Interviewer: The target is a phage tail protein, with this sequence: MATYPWLPDWYDVQGFPFAEGAVRALLEPLFPTNVDGAVEVVNQLPDAVLDTGWFGRILFIARFGGAGDIRKDQAAMQIAAITNSPTDSQVLTGFVRDVLVCVDDPIEVELEDGRAATITAVSEMTGPEEIPGLEYDERIVPSTFLFTFDNPLSTPDYSDHLGI

The starting minibinder is: SVSRRSVLKFMLFFARFMAKLERKTGLDLSKKSEKYLKKLAEEFPDGVSKEDANKFKEEVLDDLRKKVPEEDVEEFLKGFNKYLGQ

Modelled complex:
């Protein structure tokens, strides 16, 4: 039985790139792991942040919008620094911005499942000031970027199933 | 000299290169990767001279040459030359 029996059995649930995972794969290797309070790059907030308050340093990545076609996906991504210090959060956000505005060549990243995703463009944009589920806190510093991805050439052609 | 922008581009490349190399070889390169990324961030905040870029290159090469395949050393040199070579 298919993992999602409520979907057609011909649908490839992994046919599109995972945009948040690709951005994580781009940024996570930049951060040291052998320090106290090492930056954790995540696409789901840990329960402790949601329930008990701030600890450590978190770079939270969430897609909130975008557009796509058969060859490209444009993902509007909120990237938020969450730390126990407003100054640390602003510094972390500044580092991320400085790195991302340098992207002017296509960058291939490897996802955990072995697929490659290609980031072809990054631009900064205005976006949400808030993170759903969190109240305002000056220790949360969001920023917003539009990421353009090439879809893989192996994207399935479902036209036979749509009936012309 | 080499600009801060080019240093940041190299840091993006280098972080991915070291992570990929660690997965490929099974070697624990995390401390070396962190050492080198910290050095790039702290010693070259406004850019880097050709001399200092070459010193960095030779330090990395000293760590890699006897531990990883030559093809991976060549990949490092390509990235170095692209962003930090002049």
């Amino acid at each position: 039985m298919a993992t999602y029996p409520w979907l057609p059995d011909w649908y490839d649930v992994q046919g599109f790139p995972f945009a948040e995972g690709a951005v994580r794969a781009l940024l996570e290797p930049l951060f040291p792991t052998n320090v106290d309070g090492a930056v954790e790059v995540v696409n789901q907030l840990p329960d402790a942040v949601l329930d008990t308050g701030w600890f450590g340093r978190i770079l939270f990545i969430a897609r909130f919008g975008g557009a796509g076609d058969i060859r490209k996906d444009q993902a509007a991504m909120q990237i938020a620094a969450i730390t126990n210090s407003p100054t640390d959060s602003q510094v972390l956000t500044g580092f991320v911005r400085d790195v991302l505005v340098c992207v002017d060549d296509p960058i291939e990243v490897e996802l955990e499942d072995g697929r490659a995703a290609t980031i072809t463009a990054v631009s900064e944009m205005t976006g949400p000031e808030e993170i759903p589920g969190l109240e305002y806190d000056e220790r949360i510093v969001p920023s917003t970027f539009l990421f353009t991805f090439d879809n893989p050439l192996s994207t399935p052609d479902y036209s036979d199933h749509l009936g012309i | 000299s080499v600009s801060r922008r080019s240093v940041l581009k190299f840091m993006l490349f280098f972080a991915r290169f070291m992570a990929k190399l660690e997965r490929k070889t099974g070697l624990d390169l995390s401390k070396k990767s962190e050492k080198y990324l910290k050095k790039l961030a702290e010693e070259f905040p406004d850019g880097v001279s050709k001399e200092d870029a070459n010193k960095f290159k030779e330090e990395v090469l000293d760590d890699l040459r006897k531990k990883v395949p030559e093809e991976d050393v060549e990949e490092f040199l390509k990235g170095f030359n692209k962003y930090l070579g002049q």

Designer: Every structure and every verdict on binding here comes from prediction, not measurement.

Interviewer: Does mutating the binder's Ser30 to Asn make it a better binder by prediction?

Designer: No, it is predicted to be a worse one. Ser30, on helix 2, only grazes the target's Asn34. With Asn there, the binder has no reliable placement, so contacts cannot explain the loss. The starting design remains the current lead.

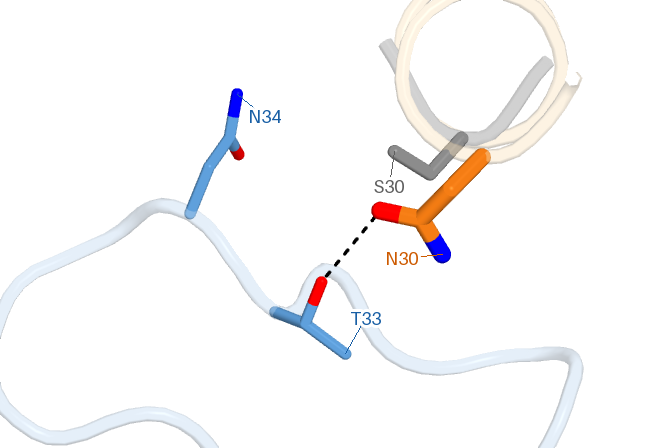
Binder Ser30 to Asn, with the old side chain gray, the new one orange, and target Thr33 and Asn34 blue. Only one of the repeated predictions is pictured each time, with dashes for its possible hydrogen bonds; the description keeps to bonds found in a majority of the models.

Interviewer: True or false: relative to the current lead, Ala15 to Leu would favor modelled binding.

Designer: False; it is expected to disfavor binding. Ala15, on helix 1, nestles against the target's Pro29 and Leu30. The variant has no convincing bound arrangement, which suggests too little room for leucine.

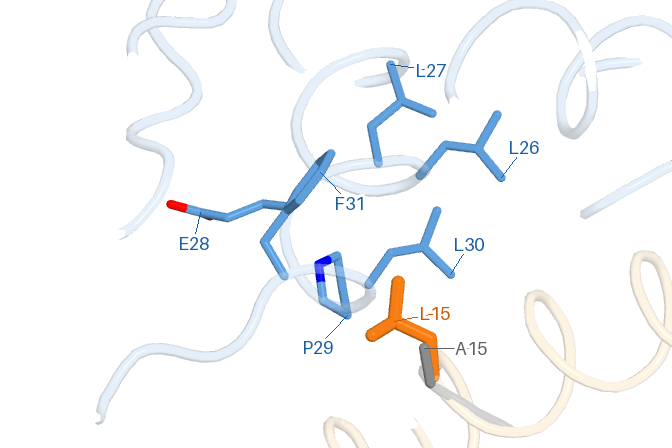
Ala15 to Leu, laid onto the earlier design's pose, beside target residues Leu26 through Phe31.

Interviewer: Rate Arg16 to His as positive, negative, or null for computed affinity.

Designer: Null, by prediction. Arg16, on helix 1, rests against target Ile107. Histidine instead meets target Leu26, Pro29 and Val109, and hydrogen-bonds to the Leu26 backbone. Elsewhere, binder Leu12 picks up target Ile107, while binder Glu34 loses a hydrogen bond to the target's Asn34 backbone. These exchanges may cancel out, and the mutation is not kept.

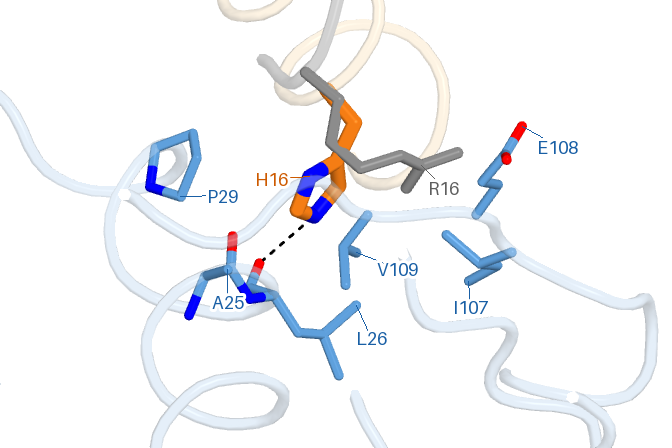
Arg16 to His, with target Leu26, Pro29, Ile107 and Val109.

Interviewer: Is expected binding enhanced by combining Leu8 to Met, Arg16 to Tyr and Arg23 to His?

Designer: No, predicted binding is diminished. In the current lead, these helix 1 residues all engage the target: Leu8 against Asp98 and Cys102, Arg16 against Ile107, and Arg23 in a salt bridge with Glu110. The candidate cannot be placed with confidence, and no single mutation can be blamed.

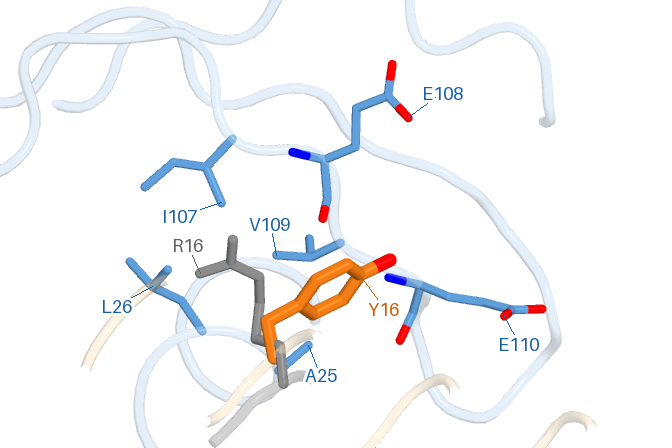
Arg16 to Tyr, with target Leu26 and Ile107 through Glu110.

Interviewer: Is the Ala15 to Val candidate predicted to bind more tightly or more loosely than the current lead?

Designer: More loosely, as modelled, and without a dependable pose. Valine is smaller than leucine, but branches close to the backbone and suits helices less well than alanine. Both results suggest that the spot against target Pro29 and Leu30 calls for a very small side chain.

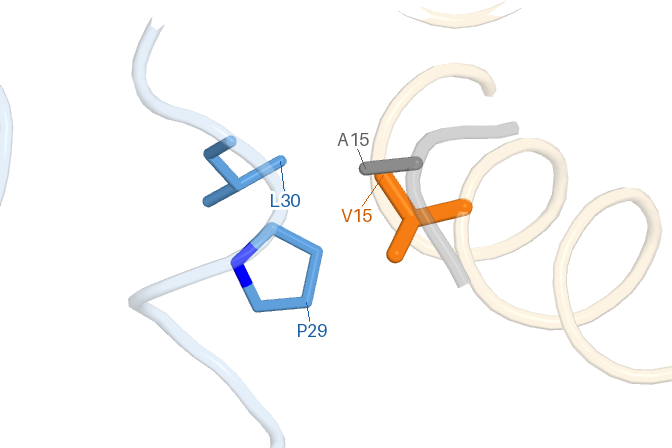
Ala15 to Val, beside target Pro29 and Leu30.

Interviewer: Label the combination of Met11 to Ile, Arg23 to Lys and Glu34 to Ala as gain, loss, or neutral.

Designer: A large predicted gain, and it becomes the current lead. On helix 1, position 11 skims target Leu30 either way, while Lys23 gives up the salt bridge to target Glu110. On helix 2, Glu34 hydrogen-bonds to target Thr33 and Asn34; alanine drops those bonds, keeps contact with target Pro32 and adds Val35.

Binder Ser33 and Leu37 now also meet that proline, and binder Ser30 hydrogen-bonds to the target's Thr33 backbone, though binder Lys9 leaves target Cys102. A smaller residue 34 may let helix 2 settle against this target loop, but the three mutations cannot be credited separately.

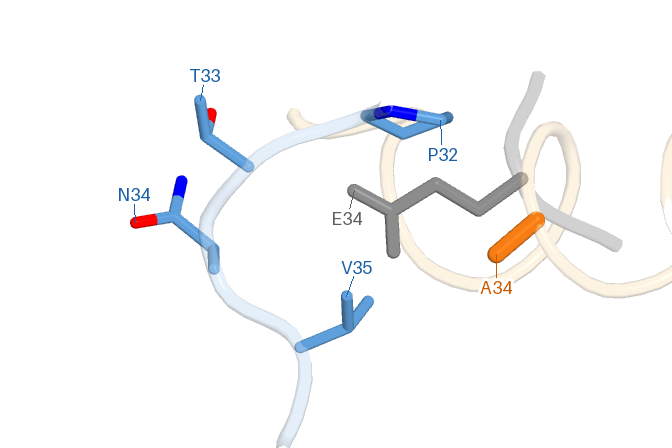
Glu34 to Ala, with target Pro32, Thr33, Asn34 and Val35.

Interviewer: Is Ala34 to Met expected to make this a better binder?

Designer: No, the prediction is worse, so alanine stays. Both side chains touch target Pro32 and Val35, leaving the difference unexplained by contacts. Extra bulk may be unwelcome against that loop.

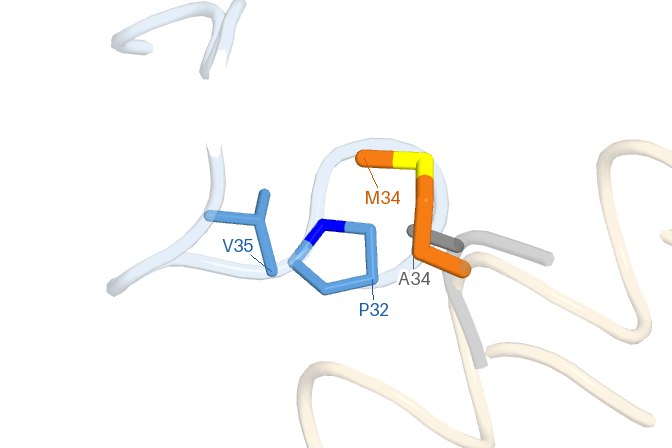
Ala34 to Met, beside target Pro32 and Val35.

Interviewer: True or false: Asp28 to Leu would favor computed binding.

Designer: False; it strongly disfavors predicted binding. Asp28 lies in a binder loop and only brushes target Asn34, and the variant yields no trustworthy complex. Aspartate often stabilizes turns and helix starts, so its role may be to shape the binder.

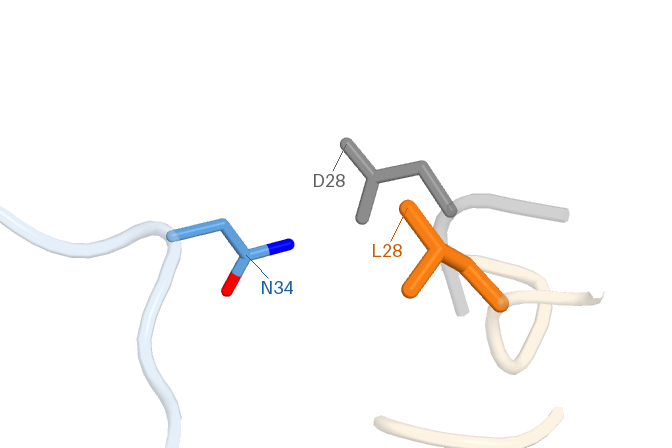
Asp28 to Leu, with target Asn34.

Interviewer: Is Lys9 to Val positive, negative, or null for predicted affinity?

Designer: Strongly negative, as computed. Lys9, on helix 1, forms a salt bridge with target Asp104. Valine has neither the charge nor the reach for that, and no clear binding mode emerges. Losing the charge pair is a plausible cause, as is a less stable helix.

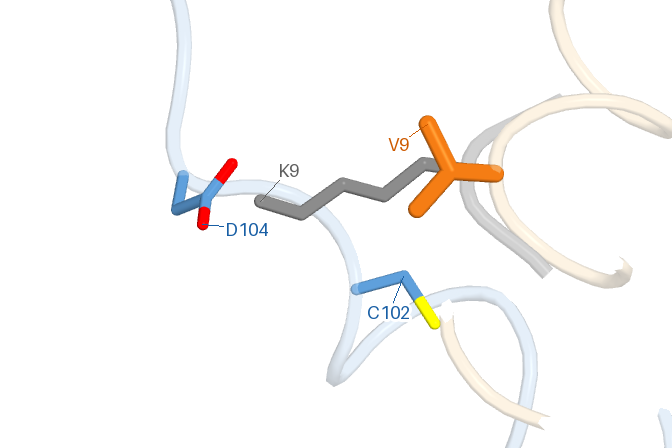
Lys9 to Val, with target Cys102 and Asp104.

Interviewer: Is modelled binding enhanced by Leu37 to Ile?

Designer: Yes, predicted binding is enhanced, making this the current lead. Leu37, on helix 2, contacts target Leu30 and Pro32. Isoleucine keeps only Leu30, while binder Lys9 regains target Cys102. Leucine and isoleucine are both hydrophobic and equal in size, so the different branching may simply seat the helices better.

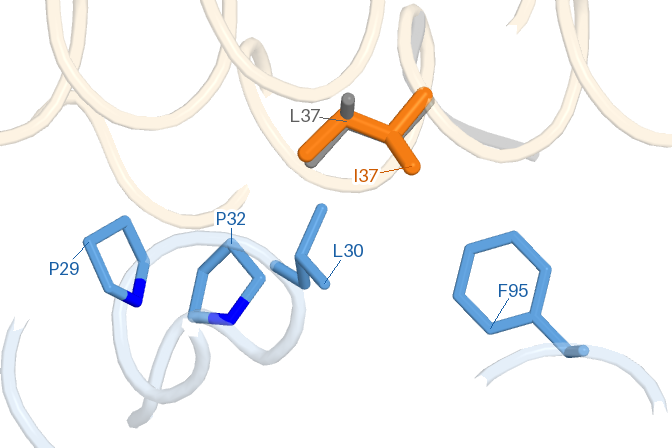
Leu37 to Ile, among target Pro29, Leu30, Pro32 and Phe95.

Interviewer: With Arg5 to Lys, Lys32 to Leu and Lys67 to Val, is predicted binding tighter or looser?

Designer: Neither; it is expected to bind about as well. On helix 1, Lys5 preserves arginine's contact with target Cys102 and salt bridge to Asp104, suggesting either positive residue serves. Binder positions 32, in helix 2, and 67, in a loop, make no lasting target contact before or after. Binder Asp28 and Ser30 gain contact with target Asn34, but the current lead stands.

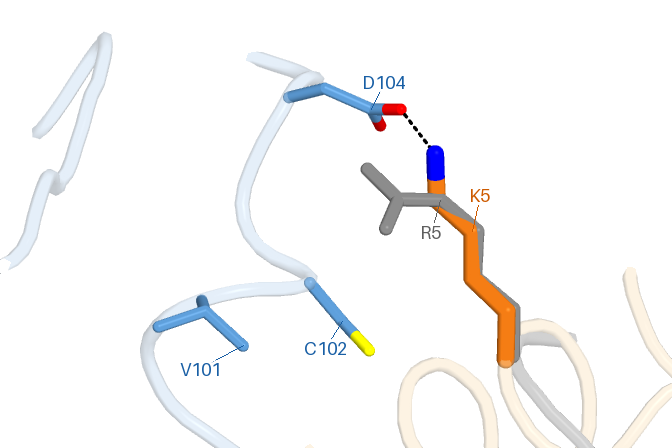
Arg5 to Lys, with target Val101, Cys102 and Asp104.

Interviewer: Gain, loss, or neutral: Arg5 to Lys, Leu8 to Asn and Ser30 to Asn?

Designer: A large predicted loss. Lys5 again keeps arginine's contacts. Asn8 stays against target Cys102, adds Val99, and trades leucine's packing with Asp98 for a backbone hydrogen bond. Asn30 retains the bond to the target's Thr33 backbone, adds one to its side chain and touches Pro32. Binder Lys31 loses target Val35.

New hydrogen bonds may not repay the cost of burying a polar group where leucine sat. However, Asn30 is also unfavorable alone in the starting design, so the blame is unresolved.

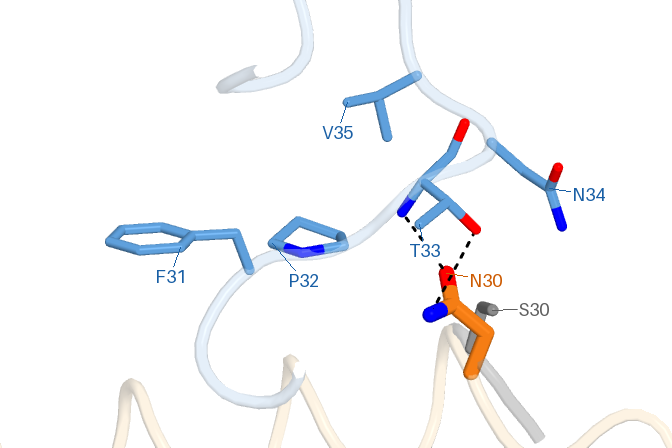
Ser30 to Asn, beside target residues Phe31 through Val35.

Interviewer: Are Ser33 to Ile, Ala41 to Ile and Lys82 to Arg expected to make a better binder?

Designer: No, it is predicted to be about the same, and none is carried forward. Marginal contacts become firmer: on helix 2, Ile33 meets target Pro32 and Ile41 meets target Phe95, while Arg82, on helix 4, forms a salt bridge with target Asp105. Binder Arg4 and Asp28 also engage target Asp98 and Asn34, respectively. But binder Ser30, Lys31 and Ala34 lose contacts with the target's Pro32 to Val35 loop, perhaps offsetting those additions.

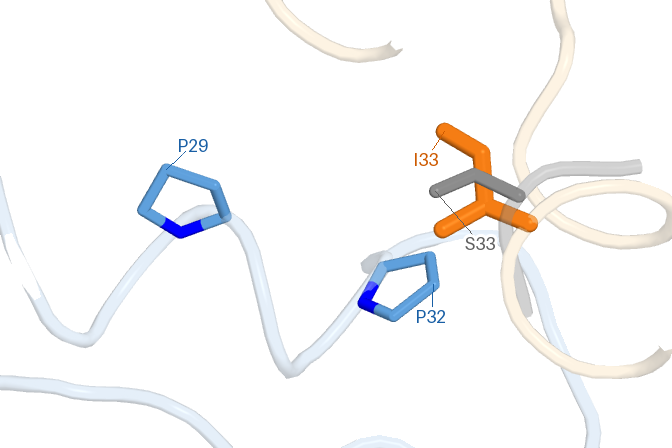
Ser33 to Ile, with target Pro29 and Pro32.

Interviewer: True or false: Ala19 to Arg would favor predicted binding.

Designer: False; modelled binding is far worse. Ala19, on helix 1, lies against target Pro29, and the variant has no credible pose. A long, charged side chain probably cannot fit where a methyl group meets the proline ring.

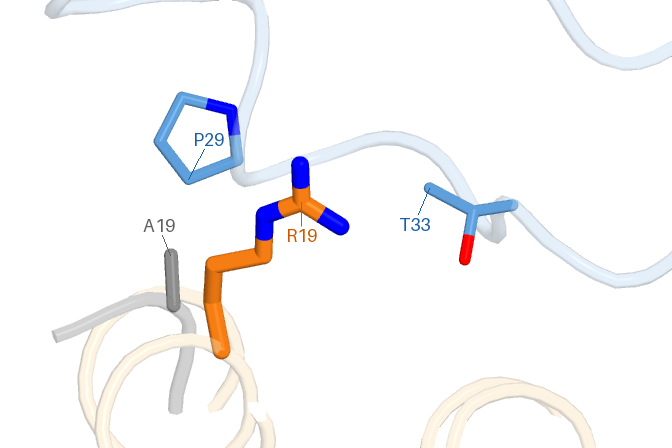
Ala19 to Arg, with target Pro29 and Thr33.

Interviewer: Rate Ala41 to Leu as positive, negative, or null.

Designer: Negative, by prediction. Leucine leans on target Phe95, which alanine hardly reaches. Binder Arg4 gains a salt bridge to target Asp98, and binder Lys31 loses target Val35. The neutral candidate containing Ile41 shows these shifts too, so they do not explain the decline.

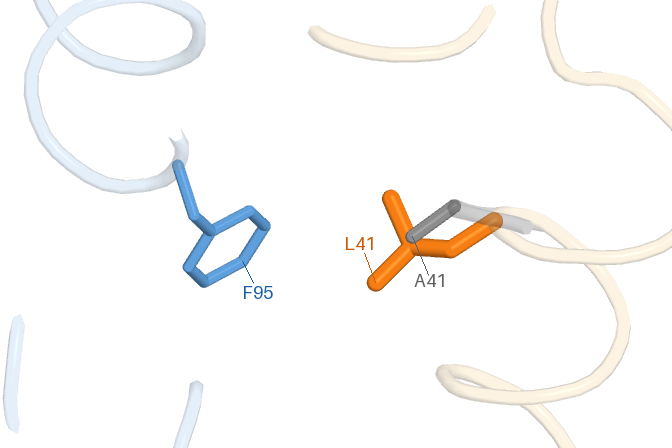
Ala41 to Leu, beside target Phe95.

Interviewer: Which design is best overall?

Designer: The one carrying Met11 to Ile, Arg23 to Lys, Glu34 to Ala and Leu37 to Ile. It has a confidently modelled interface and is predicted to bind far better than the start. Its sequence is: SVSRRSVLKFILFFARFMAKLEKKTGLDLSKKSAKYIKKLAEEFPDGVSKEDANKFKEEVLDDLRKKVPEEDVEEFLKGFNKYLGQ

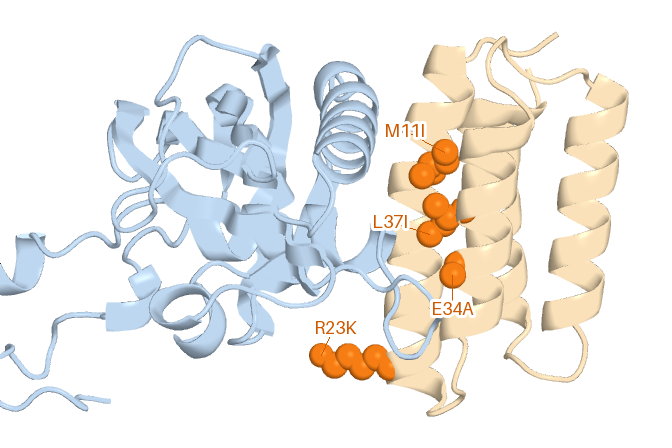
The final complex, with the target pale blue, the binder pale orange, and side chains that differ from the start as orange spheres.

Interviewer: What does this target want from a binder?

Designer: On helix 1, the predictions favor positive side chains at positions 5 and 9, facing target Asp104. They retain Leu8 against target Asp98 and Cys102, and Leu12 in the hydrophobic patch of target Leu26, Leu30 and Val99. Alanine is preferred at binder positions 15 and 19, against target Pro29, while position 16 accepts Arg or His.

Around helix 2, they favor Asp28 in the preceding loop, small Ser30 and Ala34 beside the target's Pro32 loop, and Ile37 against target Leu30. The predictions argue against enlarging the binder's small residues at positions 15, 19, 30 and 34, swapping its Lys9 or Asp28 for hydrophobic ones, and assuming that added contacts mean higher predicted affinity.